Nanobody edits at the surface of a YokE-like PH domain

The target was a YokE-like PH domain-containing protein from the TACK group of archaea, and the binder was a 120-residue nanobody.

Target sequence: MSILKKGIPCESSLVLEDFLFPNETVKYQSANKINYLGEKFYFYITNQRILVYRSKGKFLKKDRIITEKLEDIKSLNYNEKGVMRKKALLSIQTESKRMFFEGKIPDIKAIWQELQKYTKKKGKKQC

Starting nanobody: QVQLQESGGGLVQAGGSLRLSCAASGSTTPPKQMDWDRQAPGKQRELVATILSSGFIYYADSVKGRFTISRDNAKNTVYLQMNSLKPEDTAVYYCNAANLPPDGIIADYWGQGTQVTVSS

Modelled complex:
Amino acid sequence: MSILKKGIPCESSLVLEDFLFPNETVKYQSANKINYLGEKFYFYITNQRILVYRSKGKFLKKDRIITEKLEDIKSLNYNEKGVMRKKALLSIQTESKRMFFEGKIPDIKAIWQELQKYTKKKGKKQC
Amino acid sequence: QVQLQESGGGLVQAGGSLRLSCAASGSTTPPKQMDWDRQAPGKQRELVATILSSGFIYYADSVKGRFTISRDNAKNTVYLQMNSLKPEDTAVYYCNAANLPPDGIIADYWGQGTQVTVSS
Repeated sequence: MSILKKGIPCESSLVLEDFLFPNETVKYQSANKINYLGEKFYFYITNQRILVYRSKGKFLKKDRIITEKLEDIKSLNYNEKGVMRKKALLSIQTESKRMFFEGKIPDIKAIWQELQKYTKKKGKKQC
Repeated sequence: QVQLQESGGGLVQAGGSLRLSCAASGSTTPPKQMDWDRQAPGKQRELVATILSSGFIYYADSVKGRFTISRDNAKNTVYLQMNSLKPEDTAVYYCNAANLPPDGIIADYWGQGTQVTVSS
């Protein structure tokens, strides 16, 4: 039976699985797309990495994926801006990148809250 | 292709102020993300401040309340106003710009850097 009728997660999961390592499993997918450098992406957390993913379409001929290891995350920061139509910003600094993700408060806050579960090195969480 | 030129560095006494400028040239759409980084002798380069095309701003904890990043889109220039300077702020300050190219990896552009020295 086709799973294409279940919406965005099923379609994203099919293409995203080509980018996973053999022992890598997805633990979280953002409910909605969020803005990164002017483009809309889904945000994923796996047992190993964050994956910021946009599938090919009419304006993008190839899938675009940006990844960073969870162990390389040095800091997370959450901010809100605006009065009437508030937006949120999630700042992620890693060994190699400084990434800023923008979107609606529920979307960005959910990512921030979930990601904190996997960035144990700042809180020294037991494995 | 974007080219970045920093200016405004120099020697200043602790407690003083400096304003750094980063002029972007090479045309096209303004970068989506403009950063100031710094690197002190013997230390790793660190992010100081960021301004996004959306108007969102980020500061490193070590500079919050003392530094202000701003942008003049008409001049395609980003500024870093540095107040209440401390000897710990001594570093080479670099400007950085980031965009998503249509068919490639994130394009990062760096300036040559400008020296800031804060004496006690």

The site lay mostly on β-strands, where hydrophobic target residues (L37, I66, L89, F100) sat among charged ones (R64, K81, R98, E102). Numbering is sequential along each chain, not by an antibody scheme. All structures and effects on binding were computed, and none was measured. Each mutant was built on and compared with the baseline, the best design up to that point.

1. F56M/Y58W, in CDR2, was predicted to bind more tightly and became the baseline. F56 had lain against the target's K81, K87, A88, L89 and E102, whereas methionine kept only K81 and L89. Tryptophan gave up the tyrosine's hydrogen bond to target Q93 but stayed on target F100, which the binder's L47 now also reached. Better burial of that aromatic ring may have outweighed the losses.

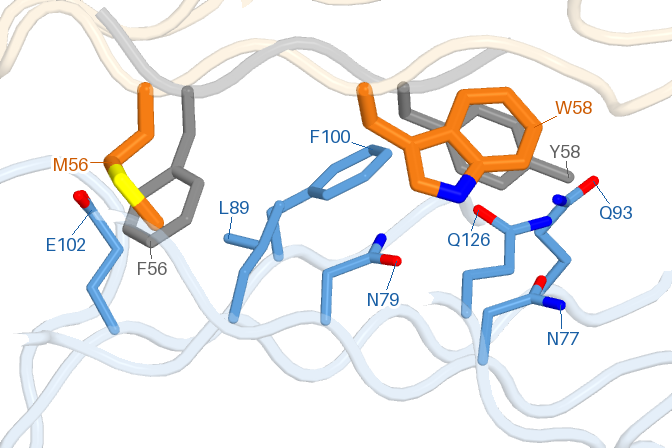
F56M/Y58W near target L89, Q93 and F100, with old side chains gray, new ones orange and target residues blue. In every panel, a dashed line is a polar contact in that particular model; only those that persist from model to model count as bonds in the text.

2. Predicted affinity fell with N96Q/L100W, in CDR3. Glutamine added a hydrogen bond to target R98. Tryptophan kept the leucine's contacts with target L37, E39, F41 and R64, reached Y36 and I66, and bonded to the L37 backbone. However, the binder's neighboring P101 lost its backbone hydrogen bond to target R64, suggesting that the larger ring disturbed the loop.

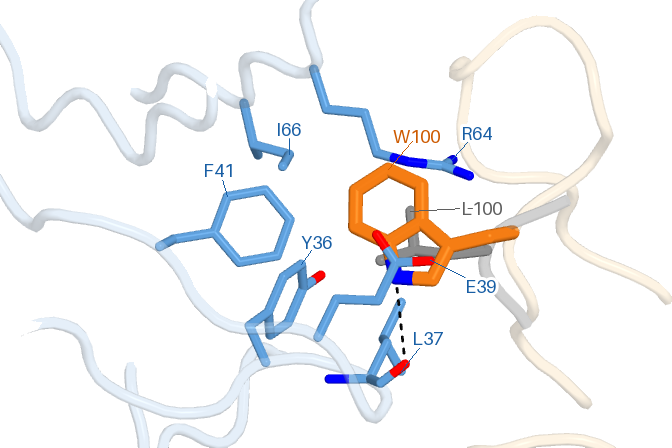
L100W among target Y36, L37, E39, F41, R64 and I66.

3. I105T/I106V, also in CDR3, was predicted to be helpful and was carried forward. I105 had only grazed target R64, and threonine made no lasting contact. Valine covered the same target residues as I106, namely Y36, L37 and I66, so a smaller branched side chain sufficed there. These contacts did not explain the gain.

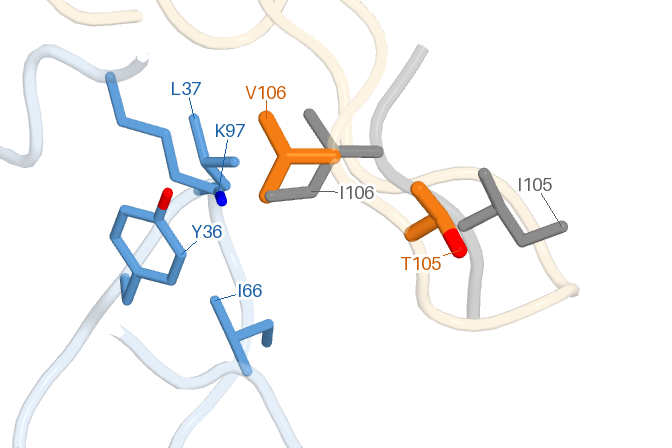
I105T/I106V near target Y36, L37 and I66.

4. D35W/L100Q was predicted to bind much more weakly. In CDR1, tryptophan replaced the salt bridge to target R98 with packing against R98 and F100, and the binder's Q33 shifted its hydrogen bond from the backbone of R98 to that of F100. In CDR3, glutamine kept target L37 and R64 but lost E39 and F41. Crowding at one position and poorer hydrophobic cover at the other could both have contributed.

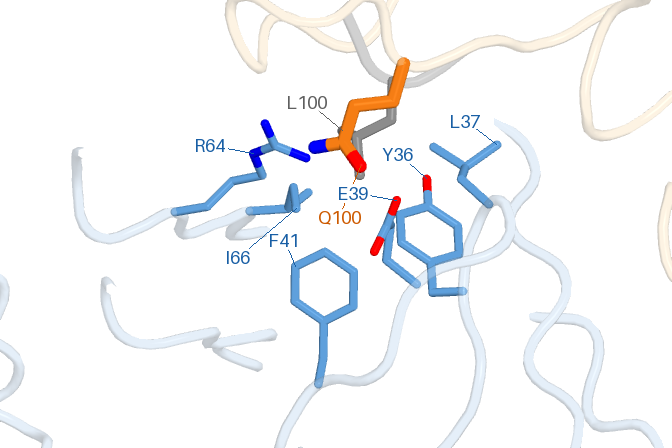
L100Q among target L37, E39, F41 and R64.

5. W58Y/G104L lowered predicted affinity. In the baseline model, W58 rested on target F100 and hydrogen-bonded to N77; the restored tyrosine touched both but lacked the bond. Leucine in CDR3 merely brushed target R64, where glycine had brushed R64, I65 and I66. The result was consistent with a preference for tryptophan at 58, although leucine might equally have strained the loop.

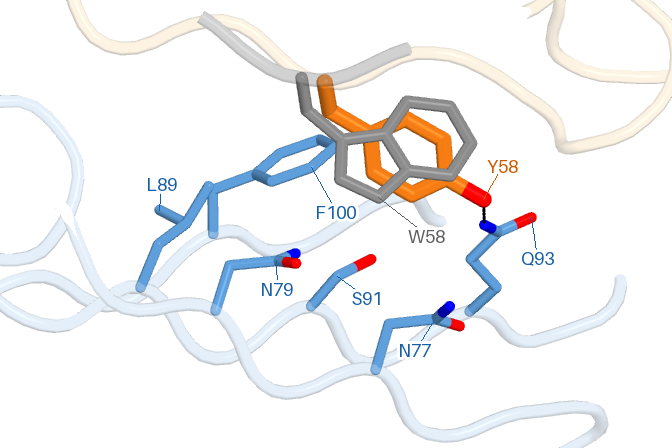
W58Y near target N77, Q93 and F100.

6. With S54F/N99V, predicted affinity fell sharply. The CDR2 serine had hydrogen-bonded to target E102, which phenylalanine could not do, and the ring lay against target N35 and G38 instead. Valine lost the asparagine's faint contact with target L37. The binder's Q33 also lost its bond to the target R98 backbone, so the disturbance apparently spread.

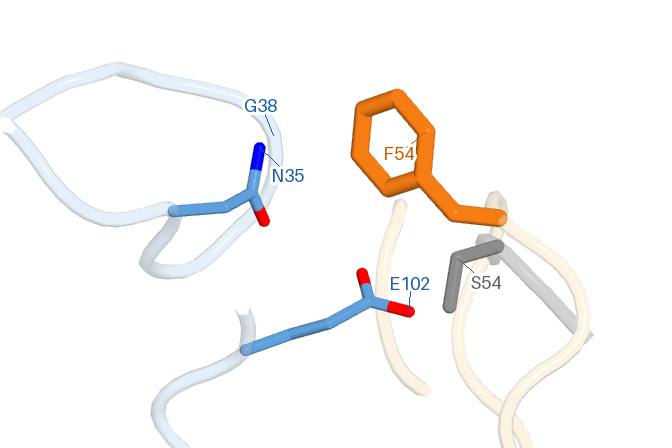
S54F near target N35, G38 and E102.

7. D35S/P102A was predicted to be harmless but no better, and the baseline was retained. Serine gave up the salt bridge and scarcely reached target R98. Alanine in CDR3 remained peripheral, like the proline, grazing target R64 and now L60. The salt bridge therefore seemed dispensable, perhaps because the binder's D37 also paired with that arginine.

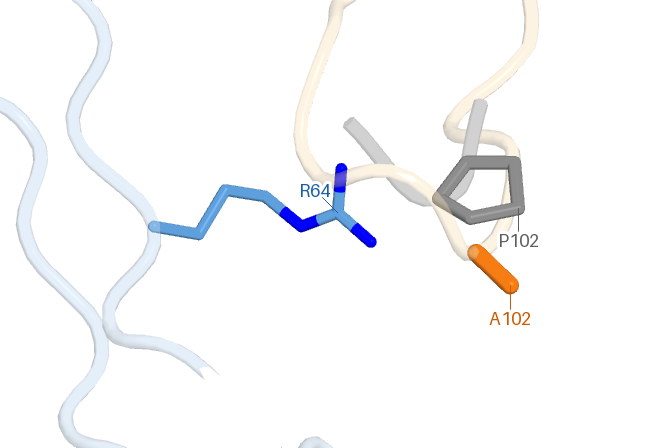
P102A beside target R64.

8. Q33V/I57Y was predicted to be very harmful. Q33 in CDR1 had lain across target L37 and F100 while bonding to the R98 backbone, and the backbone of I57 in CDR2 had bonded to target K81. The mutant could not be placed reliably, leaving its contacts unknown. Valine lacks both the reach and the amide of glutamine, a plausible but unisolated cause.

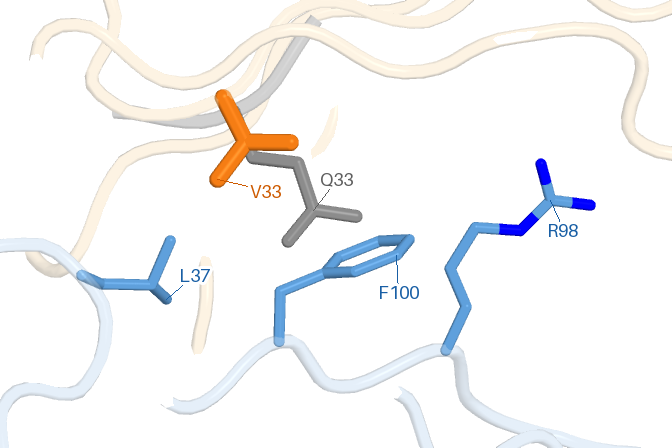
Q33V with target L37, R98 and F100.

9. The CDR2 mutant L52Y/I57V was predicted to bind far more weakly. L52 had fitted against target F100 and E102, but no dependable binding arrangement emerged after the edits. Because position 57 had bonded to target K81 through its backbone, which valine retains, the bulky tyrosine seemed the likelier cause.

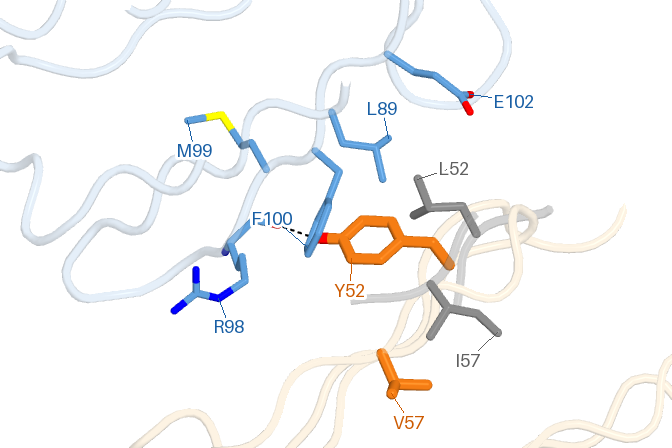
L52Y/I57V with target L89, F100 and E102.

10. Predicted affinity rose with I57W/A98Q, which became the baseline. Tryptophan preserved the backbone bond to target K81 and added packing against that lysine, whose long aliphatic stem suits an aromatic ring. In CDR3, alanine had hardly reached target L37; glutamine settled against it and bonded to the target R98 backbone. The binder's G104 also gained a backbone bond to target R64. Either edit could have supplied the improvement.

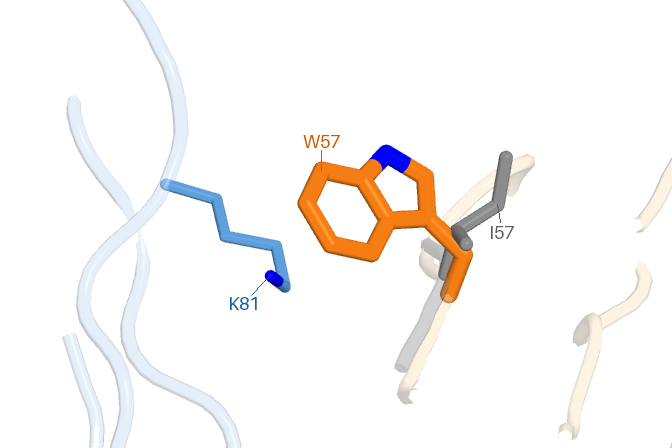
I57W beside target K81.

11. L52Q/N96M was predicted to bind more weakly. Glutamine stayed against target E102 but lost the leucine's contact with F100, while methionine packed against target R98, which asparagine had only skimmed. The binder also lost hydrogen bonds from Q33 to the target R98 backbone and from D61 to target Q126. A polar side chain probably covered the F100 ring less well.

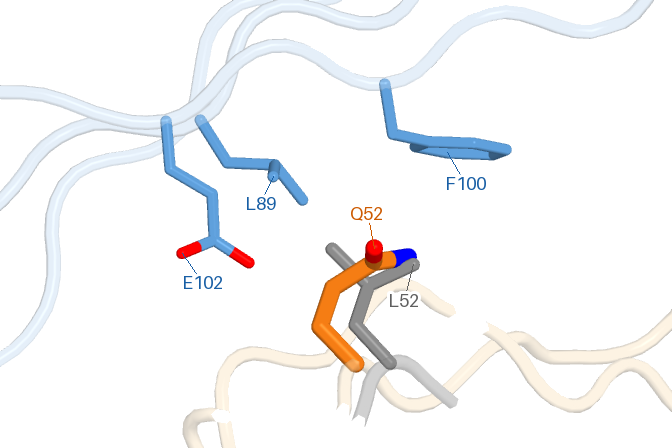
L52Q near target L89, F100 and E102.

12. A large fall in predicted affinity followed L52F/Q98N. No trustworthy model of the complex was obtained. Phenylalanine, like tyrosine earlier, may have been too bulky for the leucine's place against target F100 and E102. Asparagine, one methylene shorter than glutamine, may also have failed to span target L37 and the R98 backbone.

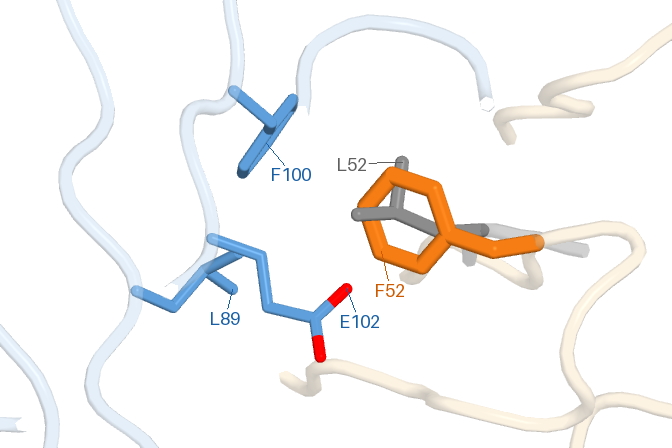
L52F with target L89, F100 and E102.

13. L52R/Q98V was predicted to be strongly harmful. The nanobody shifted on the target. Rather than pairing with target E102, arginine lay against L37 and F100 and bonded to the F100 backbone. Valine kept target L37 but could not bond to the R98 backbone. New CDR3 hydrogen bonds to target K61 and R64 evidently did not offset the loss of those made by the binder's Q33 and S54.

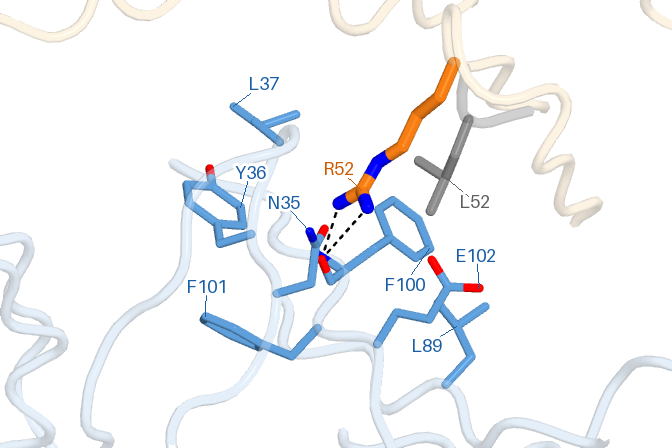
L52R near target L37, F100 and E102.

14. D35N/Y59S left predicted affinity about the same and was not kept. Asparagine removed the salt bridge to target R98, while serine in CDR2 lost only a marginal contact with target Q126. The binder's Q98 gained packing on target R98, and its Q33 lost contact with target F100. As with D35S, the charge at 35 appeared unnecessary.

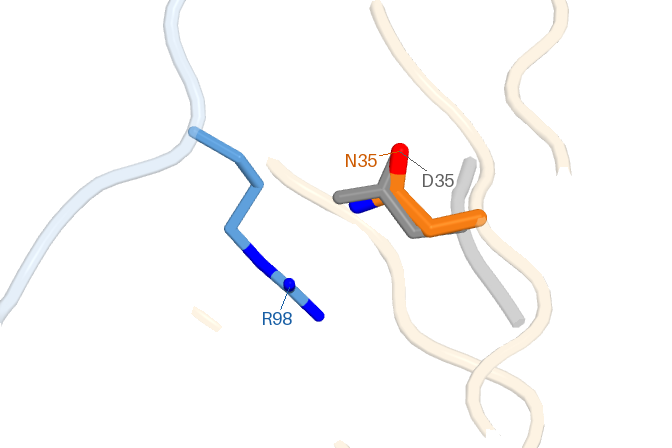
D35N beside target R98.

15. Y59L/G104N was predicted to be neutral, so the baseline stood. Leucine lost the tyrosine's slight contact with target Q126. Asparagine exchanged the glycine's backbone bond to target R64 for a bond to the I65 backbone, and the binder's D103 took up bonding to R64, possibly compensating.

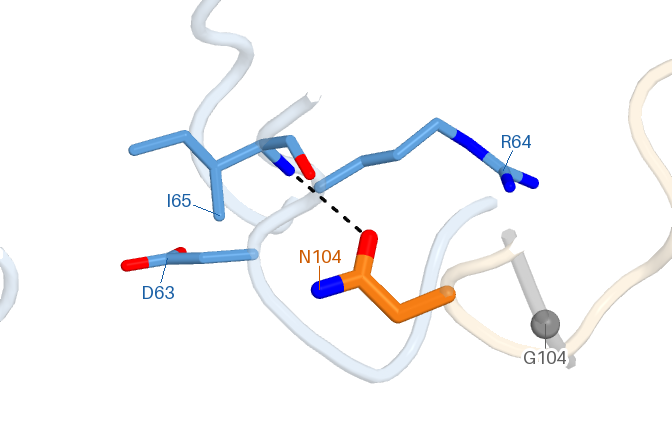
G104N near target D63, R64 and I65.

The best design was mutant 10, carrying F56M/I57W/Y58W/A98Q/I105T/I106V. Its interface was modelled with confidence, and it was predicted to bind far more tightly than the starting nanobody.

Final sequence: QVQLQESGGGLVQAGGSLRLSCAASGSTTPPKQMDWDRQAPGKQRELVATILSSGMWWYADSVKGRFTISRDNAKNTVYLQMNSLKPEDTAVYYCNAQNLPPDGTVADYWGQGTQVTVSS

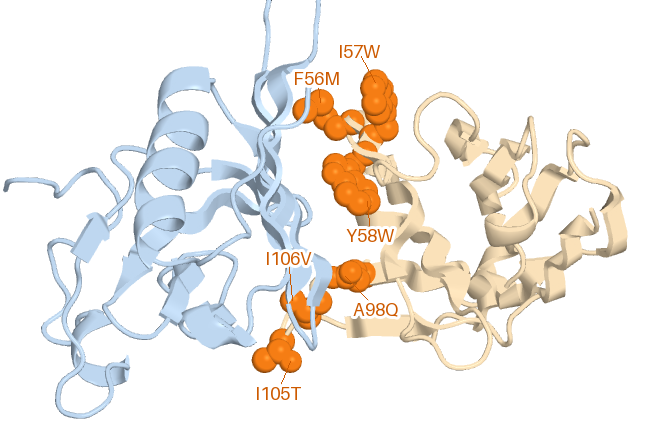
The final complex, with the target pale blue, the binder pale orange and side chains that differ from the start as orange spheres.

Since edits came in pairs, preferences at single positions remained inferences. The predictions favored covering target F100 with the binder's L47, T50, L52 and W58, and flanking target K81 with M56 and W57. They favored glutamines at binder positions 33 and 98, long enough to pack on target L37 while bonding to the R98 backbone, and a small hydrogen-bond donor at 54 for target E102. In CDR3, they favored leucine at 100 and valine at 106 around target L37, with backbone bonds to R64. Binder positions 59, 102 and 104 tolerated some change, as did 35 if it stayed small. The edits to avoid, on these predictions, were aromatic or polar replacements for L52, large rings at 35 or 54, tryptophan or glutamine at 100, and shortening of the glutamines at 33 and 98.